# Fitting an antibody to a PqqD family protein

This site on a PqqD family protein from Rhodospirillales poses a problem of mixed chemistry. A helix, short stretches of strand and the N-terminal segment display nonpolar side chains among charges and backbone groups. A binder must cover the oily surface without stranding polar groups away from water.

Target sequence: MPLKQSYTRRQGITEREIDDVIFLVNPDTDALYHLNPVGAALWRLLKDRTNGKEAADLICKAFPDADPTTVKTDIVKLMAEFFDHQLITIAEE

Starting antibody Fv: VH: QVQLLESGAVLARPGTSVKISCKASGFIFTEYDFHWVKQRPGQGLEWIGGNELYSGSTMYDPKFQGRVTITADTSTSTVFMELSSLRSEDTAVYYCARAVARYNFYWGQGTLVTVSS VL: DIQMTQSPSSLSASVGDRVTITCKASQDIDNFLSWYQQKPEKAPKSLIYYAVILEDGVPSRFSGSGSGTDYTLTISSLQPEDFATYYCLQTYEDPLTFGGGTKVEIK

The predicted pose of the binder on its target:
């Protein structure tokens, strides 16, 4: 299944916190990427390796009041955005 | 600045082969999957096959199996499609498209292939 | 192979109309469905992926819905630039298969 591809953080991405809001900085572009709470949770999971299905399952447990279908959709969108902004890369295995 | 630039239009005779190219820029070539899509004049879209560069897998629609070969050259960030034993019904526009694990198709401009006797 | 049945094959509508296009898959495709817009002599343009996620830069009048086998593209208030042909694509399994297309024309 294409959505089972594992990803991990790209090397060299830095985190900055401004007024309790987390931003990711890609040093190659100097662009800032803002993380909402689900995005921050996903980013923490990406410290090791994860895929969209695994991440959605774990984040649903962390946000028990959230609708599981909405979380799954948000994770799919966040993974695509992280990949498109070169914040994550394909994980081996 | 994602770009997919396909090679120019081709006029070919029946029974010959054609090889068209799709040069990619603006993204990390080897982390994406690429797809070729056929559209005959006035008709719908038809998937031919694809290449998952990150896995090394190539896949084809059975209707084209044996006549189509999809390859890639990472040194030039170019994907190729070769179609052999051309027939009149192969007259079509051939699109390349880049995807993220089958999502978010970004399309090239298309290559017109005309097969005439 | 998964068959995608798209309907209607064509429709006529006026600016401001609500337009609904459907795709039915021959099996559950778990929201692995995308919507594309194609204008004459142009490449297709991505509108929606994962059944419901709007691509960046696509106007909010476009929306996707559905699950399982039944999926819908909705244009809430048709604009002059929306007259085009629309295609769905399932990406659940190979071979990838498009719907037959829906041509949206000016009434």
């Amino acid at each position: 299944m294409p959505l089972k591809q594992s990803y991990t953080r790209r090397q060299g991405i830095t985190e900055r916190e401004i007024d309790d809001v987390i931003f990711l900085v890609n040093p190659d572009t100097d662009a800032l990427y803002h993380l909402n709470p689900v995005g921050a949770a996903l980013w923490r999971l990406l410290k090791d390796r994860t895929n969209g299905k695994e991440a959605a399952d774990l984040i649903c447990k962390a946000f028990p009041d959230a609708d599981p279908t909405t979380v799954k959709t948000d994770i799919v969108k966040l993974m695509a955005e992280f990949f498109d902004h070169q914040l994550i890369t394909i994980a081996e295995e | 600045q994602v770009q997919l630039l396909e090679s120019g239009a081709v006029l070919a005779r029946p029974g010959t082969s054609v090889k068209i190219s799709c040069k990619a820029s603006g993204f990390i070539f080897t982390e994406y999957d690429f797809h070729w899509v056929k559209q005959r004049p006035g008709q719908g879209l038809e998937w031919i096959g694809g290449n998952e560069l990150y896995s090394g897998s190539t896949m084809y629609d059975p209707k084209f199996q044996g006549r189509v070969t999809i390859t890639a050259d990472t040194s030039t960030s170019t994907v190729f499609m070769e179609l052999s034993s051309l027939r009149s019904e192969d007259t079509a526009v051939y699109y390349c498209a880049r995807a993220v694990a089958r999502y978010n198709f970004y399309w090239g401009q298309g290559t017109l292939v005309t097969v005439s006797s | 192979d998964i068959q995608m049945t798209q309907s209607p094959s064509s429709l006529s509508a006026s600016v401001g109309d609500r337009v609904t296009i459907t795709c039915k898959a021959s099996q559950d495709i778990d929201n692995f469905l995308s919507w594309y817009q194609q204008k004459p002599e142009k490449a297709p343009k991505s509108l929606i992926y994962y059944a419901v996620i709007l691509e960046d830069g696509v106007p909010s009048r476009f929306s996707g819905s559905g699950s399982g086998t039944d999926y819908t593209l909705t244009i809430s208030s048709l604009q002059p630039e929306d007259f085009a042909t629309y295609y769905c694509l399932q990406t659940y399994e190979d071979p990838l298969t498009f719907g037959g297309g829906t041509k949206v024309e000016i009434k």

All structures and binding effects here are computed predictions, not measurements. Binder residues are marked heavy or light, and each chain is numbered sequentially.

## The heavy-chain loops and their neighbours

Do heavy Glu31Tyr and light Phe32Val together disrupt association with the target? Yes, predicted association is far weaker than for the starting design, which stays. Heavy Glu31, in CDR-H1, forms a salt bridge with target Arg10 and a hydrogen bond to Thr89. Tyrosine makes neither, though it rests against target Phe83 and Thr89. In CDR-L1, light Phe32 covers target Met1 and Leu3, whereas valine only grazes Met1. Either loss could be responsible.

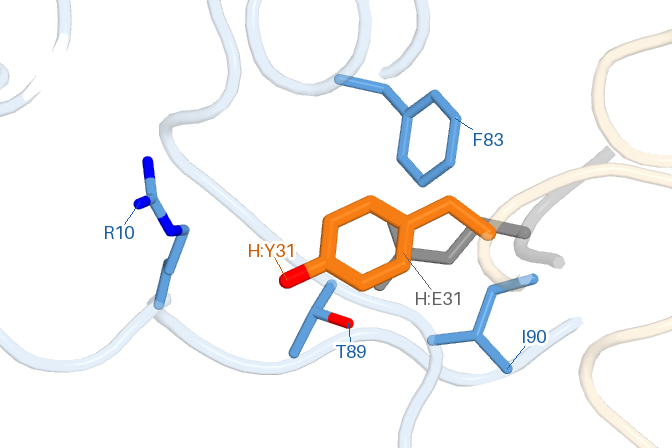
Heavy Glu31Tyr beside target Arg10, Phe83 and Thr89, with the old side chain gray, the new one orange and target residues blue. Here and below, any dashes link polar atoms that lie close in one sampled model; the text goes by what most predictions agree on, which may be fewer bonds.

Is a colleague right that heavy Val100Ile binds more poorly than the starting design? No, predicted binding is comparable, and valine stays. Both side chains meet target Phe83 from CDR-H3, and the extra carbon finds no new partner.

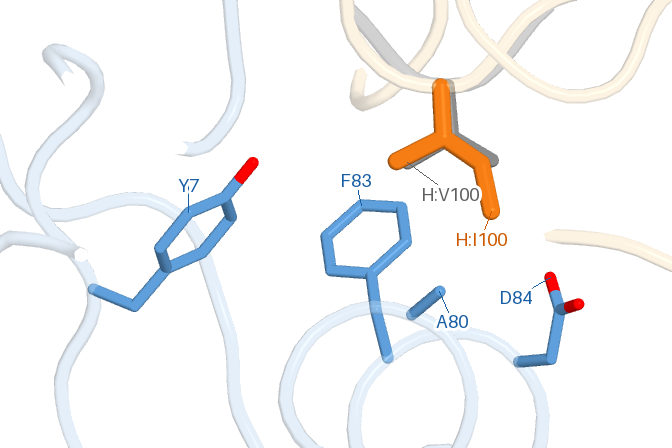
Heavy Val100Ile near target Tyr7, Ala80, Phe83 and Asp84.

Imagine a variant with heavy Glu31Phe, Ala101Ile and Tyr103Met, plus light Tyr92Arg. How would its affinity compare? Predicted affinity is far lower, and the variant is dropped. Phenylalanine cannot form the salt bridge to target Arg10, and the CDR-H3 residues touching target Pro2 and Val76 both change. The complex cannot be modelled reliably, so the cause stays open.

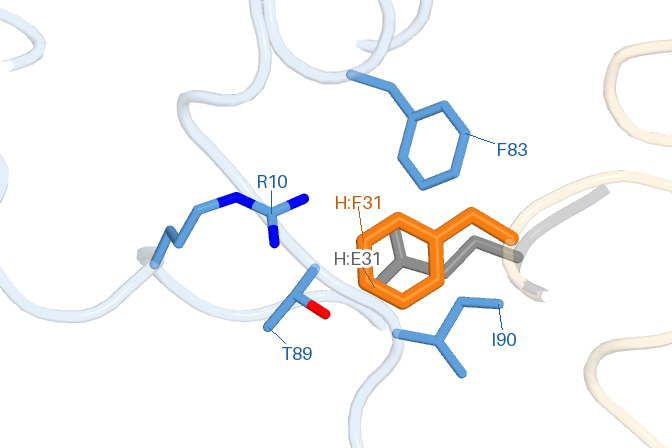
Heavy Glu31Phe, laid onto the earlier pose, near target Arg10, Phe83 and Thr89.

Does heavy Tyr103Leu improve binding? Yes, predicted binding goes up, making this the best design so far. Leucine keeps the CDR-H3 contact with target Val76 and adds Pro2, while heavy Tyr54 gains target Gln5. A branched hydrocarbon may fit this nonpolar spot better than a bulky phenol.

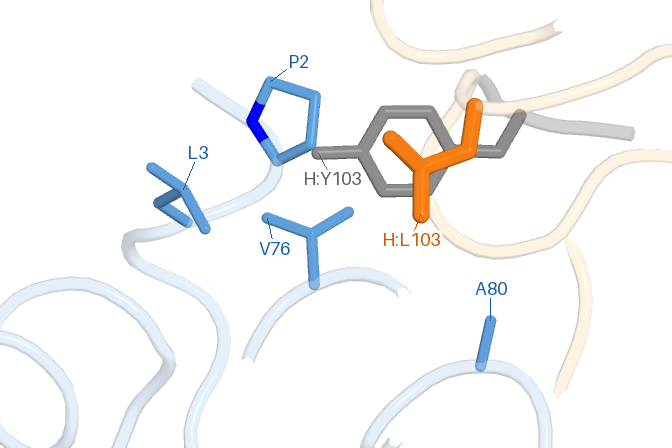
Heavy Tyr103Leu among target Pro2, Leu3, Val76 and Ala80.

How would heavy Glu31Pro change engagement with the target? It greatly weakens predicted engagement, so glutamate stays. Proline still touches target Phe83 and Ile90 but loses the bonds to Arg10 and Thr89. A new salt bridge from heavy Arg98 to target Asp84 does not compensate. The lost polar contacts probably matter, though proline may also strain the loop.

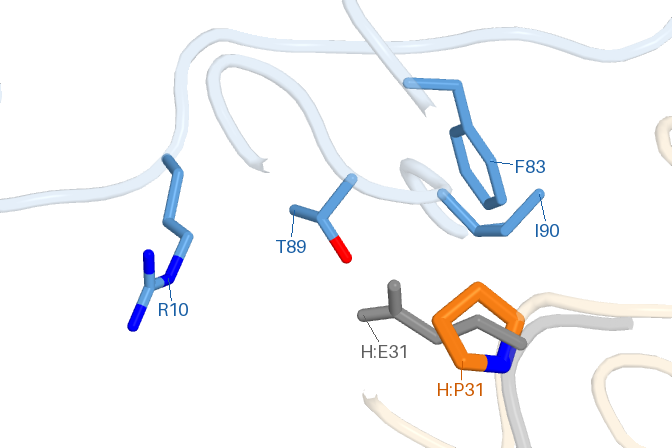
Heavy Glu31Pro beside target Arg10, Phe83, Thr89 and Ile90.

Would you agree that heavy Tyr54Met with heavy Leu103Arg beats the best design so far? The prediction disagrees: binding is far worse, and neither is kept. In CDR-H2, methionine holds target Ile90 but loses Gln5. Arginine gives up leucine's contacts with target Pro2 and Val76 and merely brushes Tyr7. A charge may be costly there, but this pair cannot isolate it.

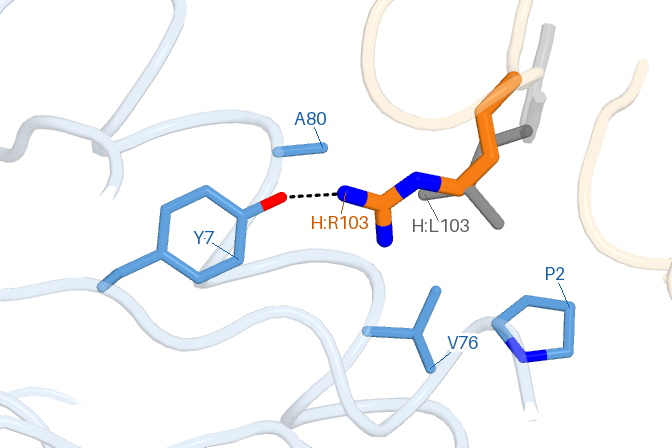
Heavy Leu103Arg near target Pro2, Tyr7 and Val76.

## The target's helix, N-terminus and strand edge

Does light Ile53Met disrupt association? Yes, predicted association falls sharply, and isoleucine stays. From CDR-L2, isoleucine lies across target Thr73, Val76 and Lys77 on the helix. The methionine variant has no dependable placement, so a need for compact, branched shape is only an inference.

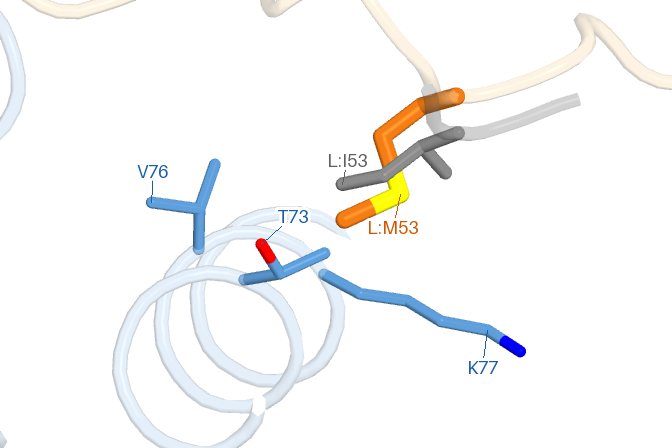
Light Ile53Met against target Thr73, Val76 and Lys77.

A colleague expects heavy Ala101Asp with light Thr91Ser to bind more poorly. Is that so? No, it is predicted to bind more strongly, and both replacements carry forward. Aspartate retains alanine's contact with target Pro2 and adds a hydrogen bond to the Leu3 backbone. Light residue 91 only skims target Pro2 before and after. The new bond is a plausible explanation, although neither replacement is tested alone.

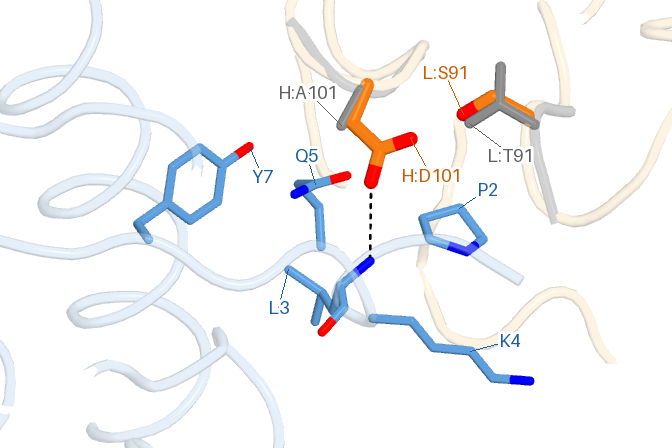
Heavy Ala101Asp and light Thr91Ser near target Pro2, Leu3, Lys4 and Gln5.

Suppose the best design so far receives heavy Glu31Tyr and Leu103Tyr. How does its affinity compare? Computed affinity is much lower, and both are discarded. Heavy Tyr31 keeps a hydrogen bond to target Thr89 and reaches Ile90, but lacks the charge to pair with Arg10. Heavy Tyr103 makes only glancing contact where leucine sat against target Val76. Heavy Ile28 also loses target Gln86.

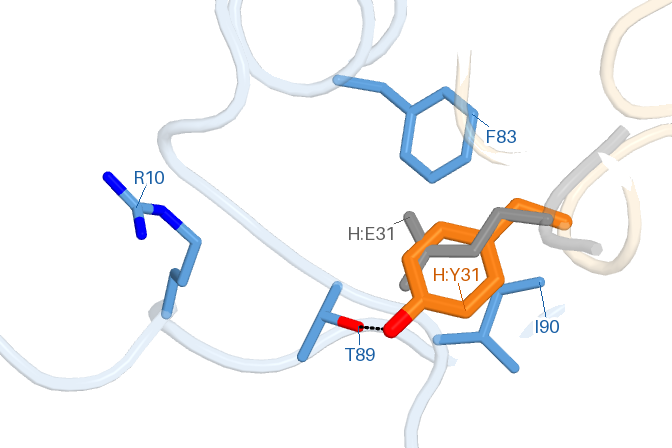
Heavy Glu31Tyr near target Arg10, Phe83, Thr89 and Ile90.

Does light Tyr92Trp make binding better? No, predicted binding stays about the same, and tyrosine remains. Both CDR-L3 rings lean on target Met1. The tryptophan variant adds a backbone-to-backbone hydrogen bond there, with no evident benefit.

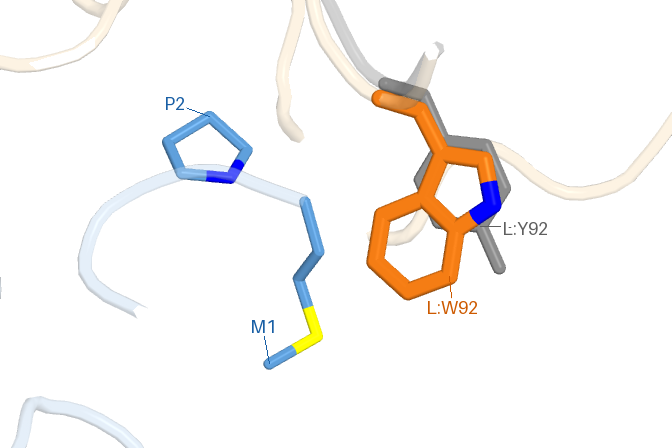
Light Tyr92Trp beside target Met1 and Pro2.

How would light Tyr92Asn change engagement? It leaves predicted engagement essentially unchanged and is not adopted. Asparagine lets go of target Met1 and finds no lasting partner, suggesting that this contact at the chain's end contributes little.

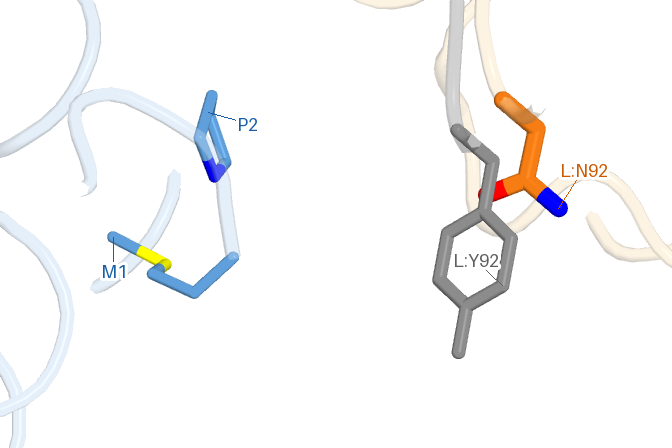
Light Tyr92Asn beside target Met1 and Pro2.

Is it fair to claim that light Phe32Lys makes a better binder? No, modelled binding is far worse, so phenylalanine stays. In the best design so far, its ring covers target Pro2 and Leu3. Lysine would bring a charge to that nonpolar patch, a likely penalty, although no trustworthy structure emerges to show it.

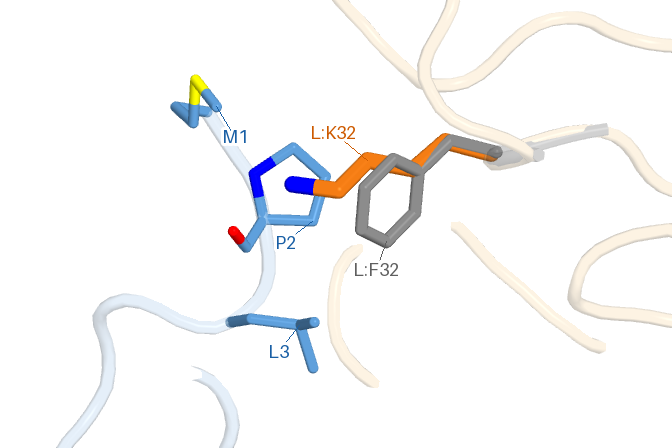
Light Phe32Lys, laid onto the earlier pose, near target Met1, Pro2 and Leu3.

## The loops around the target helix

Does light Val52Thr disrupt association? Yes, predicted association weakens, and valine stays. This CDR-L2 valine rests on target Thr73, which threonine hardly reaches. Exchanging a methyl for a hydroxyl may loosen the local packing. Light Tyr49 also loses target Ala80, while light Asp56 moves away from the like charge of target Glu81.

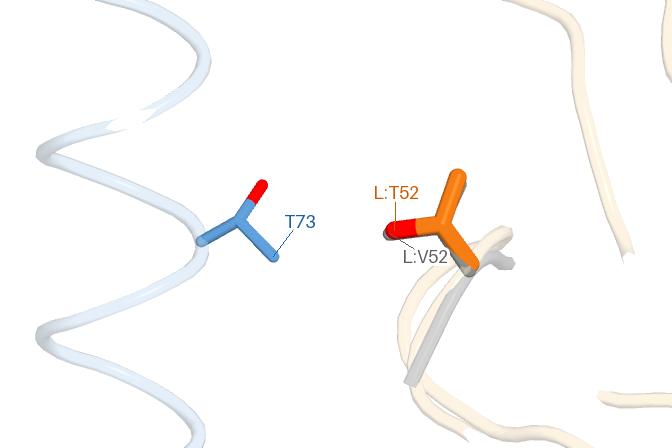
Light Val52Thr next to target Thr73.

Is a colleague right to expect poorer binding from heavy Tyr32Glu and Leu103Ala with light Val52Ile and Ile53Arg? Yes, predicted binding is far poorer, and none is kept. Heavy Tyr32 normally touches target Phe83 and hydrogen-bonds to Asp84, which glutamate could repel. The other three positions line the helix, where arginine could be repelled by target Lys77. With no reliable model of the complex, blame cannot be assigned.

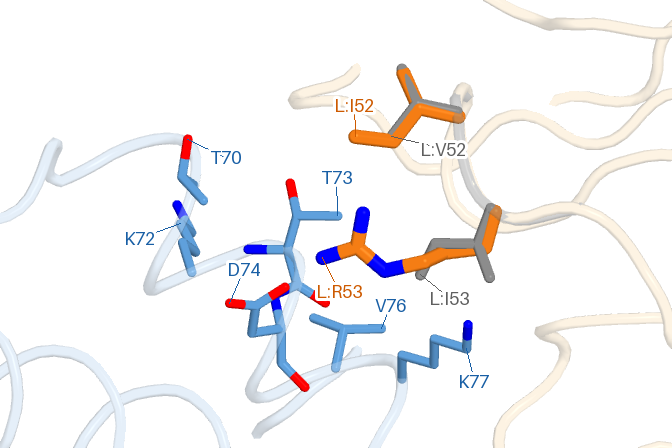
Light Ile53Arg and Val52Ile, laid onto the earlier pose, near target Thr73, Val76 and Lys77.

Imagine changing only heavy Glu31Arg and Asp101Glu. Where would affinity stand? It is predicted to be far lower, so both are dropped. Heavy Glu101 leaves target Pro2 but hydrogen-bonds to Tyr7 and the backbone of Leu3, Lys4 and Gln5. Heavy Arg31 keeps the bond to target Thr89, yet replaces the partner of Arg10 with a positive charge. That reversal may outweigh the added bonds, though the two effects are not separated.

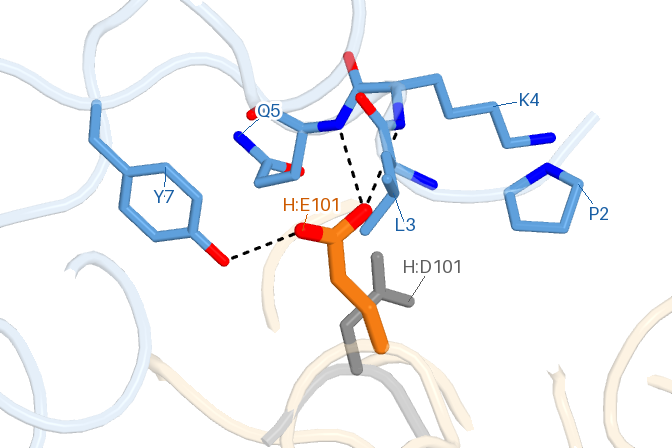
Heavy Asp101Glu along target Leu3, Lys4, Gln5 and Tyr7.

Do heavy Asp33Glu, Thr58Val and Val100Phe with light Phe32Val improve binding? Yes, predicted binding rises, and all four carry forward. Where heavy Val100 met only target Phe83, phenylalanine also reaches Leu3, Tyr7, Met79 and Ala80. Heavy residues 33 and 58 make no lasting target contact before or after. Light Val32 keeps target Pro2 but releases Leu3, and light Asp30 trades its salt bridge with target Lys72 for a hydrogen bond to the Met1 backbone. The ring filling a nonpolar hollow is a plausible cause, but no variant isolates it.

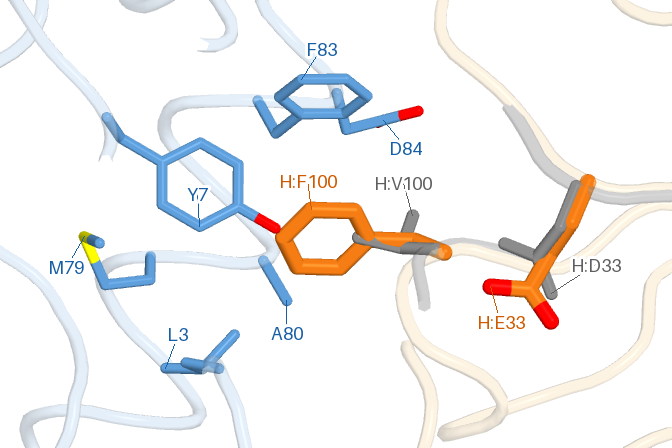
Heavy Val100Phe and Asp33Glu with target Leu3, Tyr7, Met79, Ala80 and Phe83.

How would heavy Leu103Phe with light Tyr49Leu change engagement? The pair weakens predicted engagement and is set aside. Light Tyr49, a framework residue, covers target Val76 and Ala80, whereas leucine scarcely reaches Val76. Heavy Phe103 settles against target Pro2, which heavy Leu103 by now only grazes, but heavy Glu31 loses target Phe83. Reduced coverage of the helix may explain the decline.

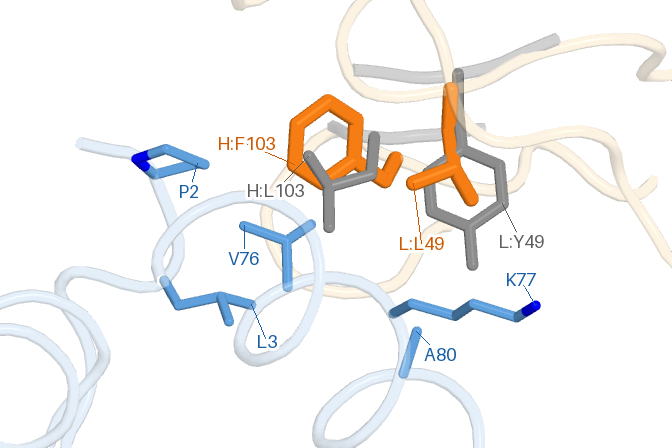
Heavy Leu103Phe and light Tyr49Leu near target Pro2, Val76 and Ala80.

## The whole interface

The best design overall carries heavy Asp33Glu, Thr58Val, Val100Phe, Ala101Asp and Tyr103Leu, with light Phe32Val and Thr91Ser. It is predicted to bind far better than the start, and its interface is modelled with confidence.

Final sequence: VH: QVQLLESGAVLARPGTSVKISCKASGFIFTEYEFHWVKQRPGQGLEWIGGNELYSGSVMYDPKFQGRVTITADTSTSTVFMELSSLRSEDTAVYYCARAFDRLNFYWGQGTLVTVSS VL: DIQMTQSPSSLSASVGDRVTITCKASQDIDNVLSWYQQKPEKAPKSLIYYAVILEDGVPSRFSGSGSGTDYTLTISSLQPEDFATYYCLQSYEDPLTFGGGTKVEIK

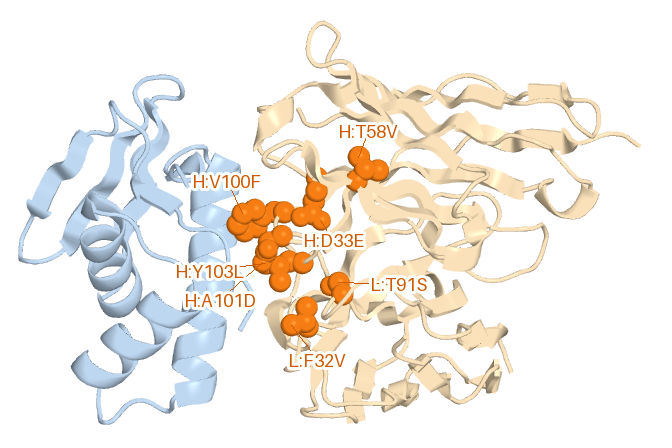
The final complex, with the target pale blue, the binder pale orange and side chains that differ from the start as orange spheres.

The predictions favor a nonpolar centre with well-matched polar contacts around it. They favor glutamate at heavy 31, paired with target Arg10 and Thr89, since every variant that replaces it fares far worse. In CDR-H3 they favor leucine at heavy 103, phenylalanine at heavy 100 between the target's helix and N-terminal segment, and aspartate at heavy 101 beside target Leu3. The last two are supported only in combination with other replacements.

Along the helix, the predictions favor branched hydrocarbons at light 52 and 53, with light Tyr49 and Tyr50 retained. Light 32 appears to need a nonpolar side chain, with valine tolerated in the final combination, while light 92 is permissive. The changes to avoid are removing the acid at heavy 31, putting positive charge against the nonpolar patches, and assuming that similar side chains are interchangeable where CDR-L2 meets the helix.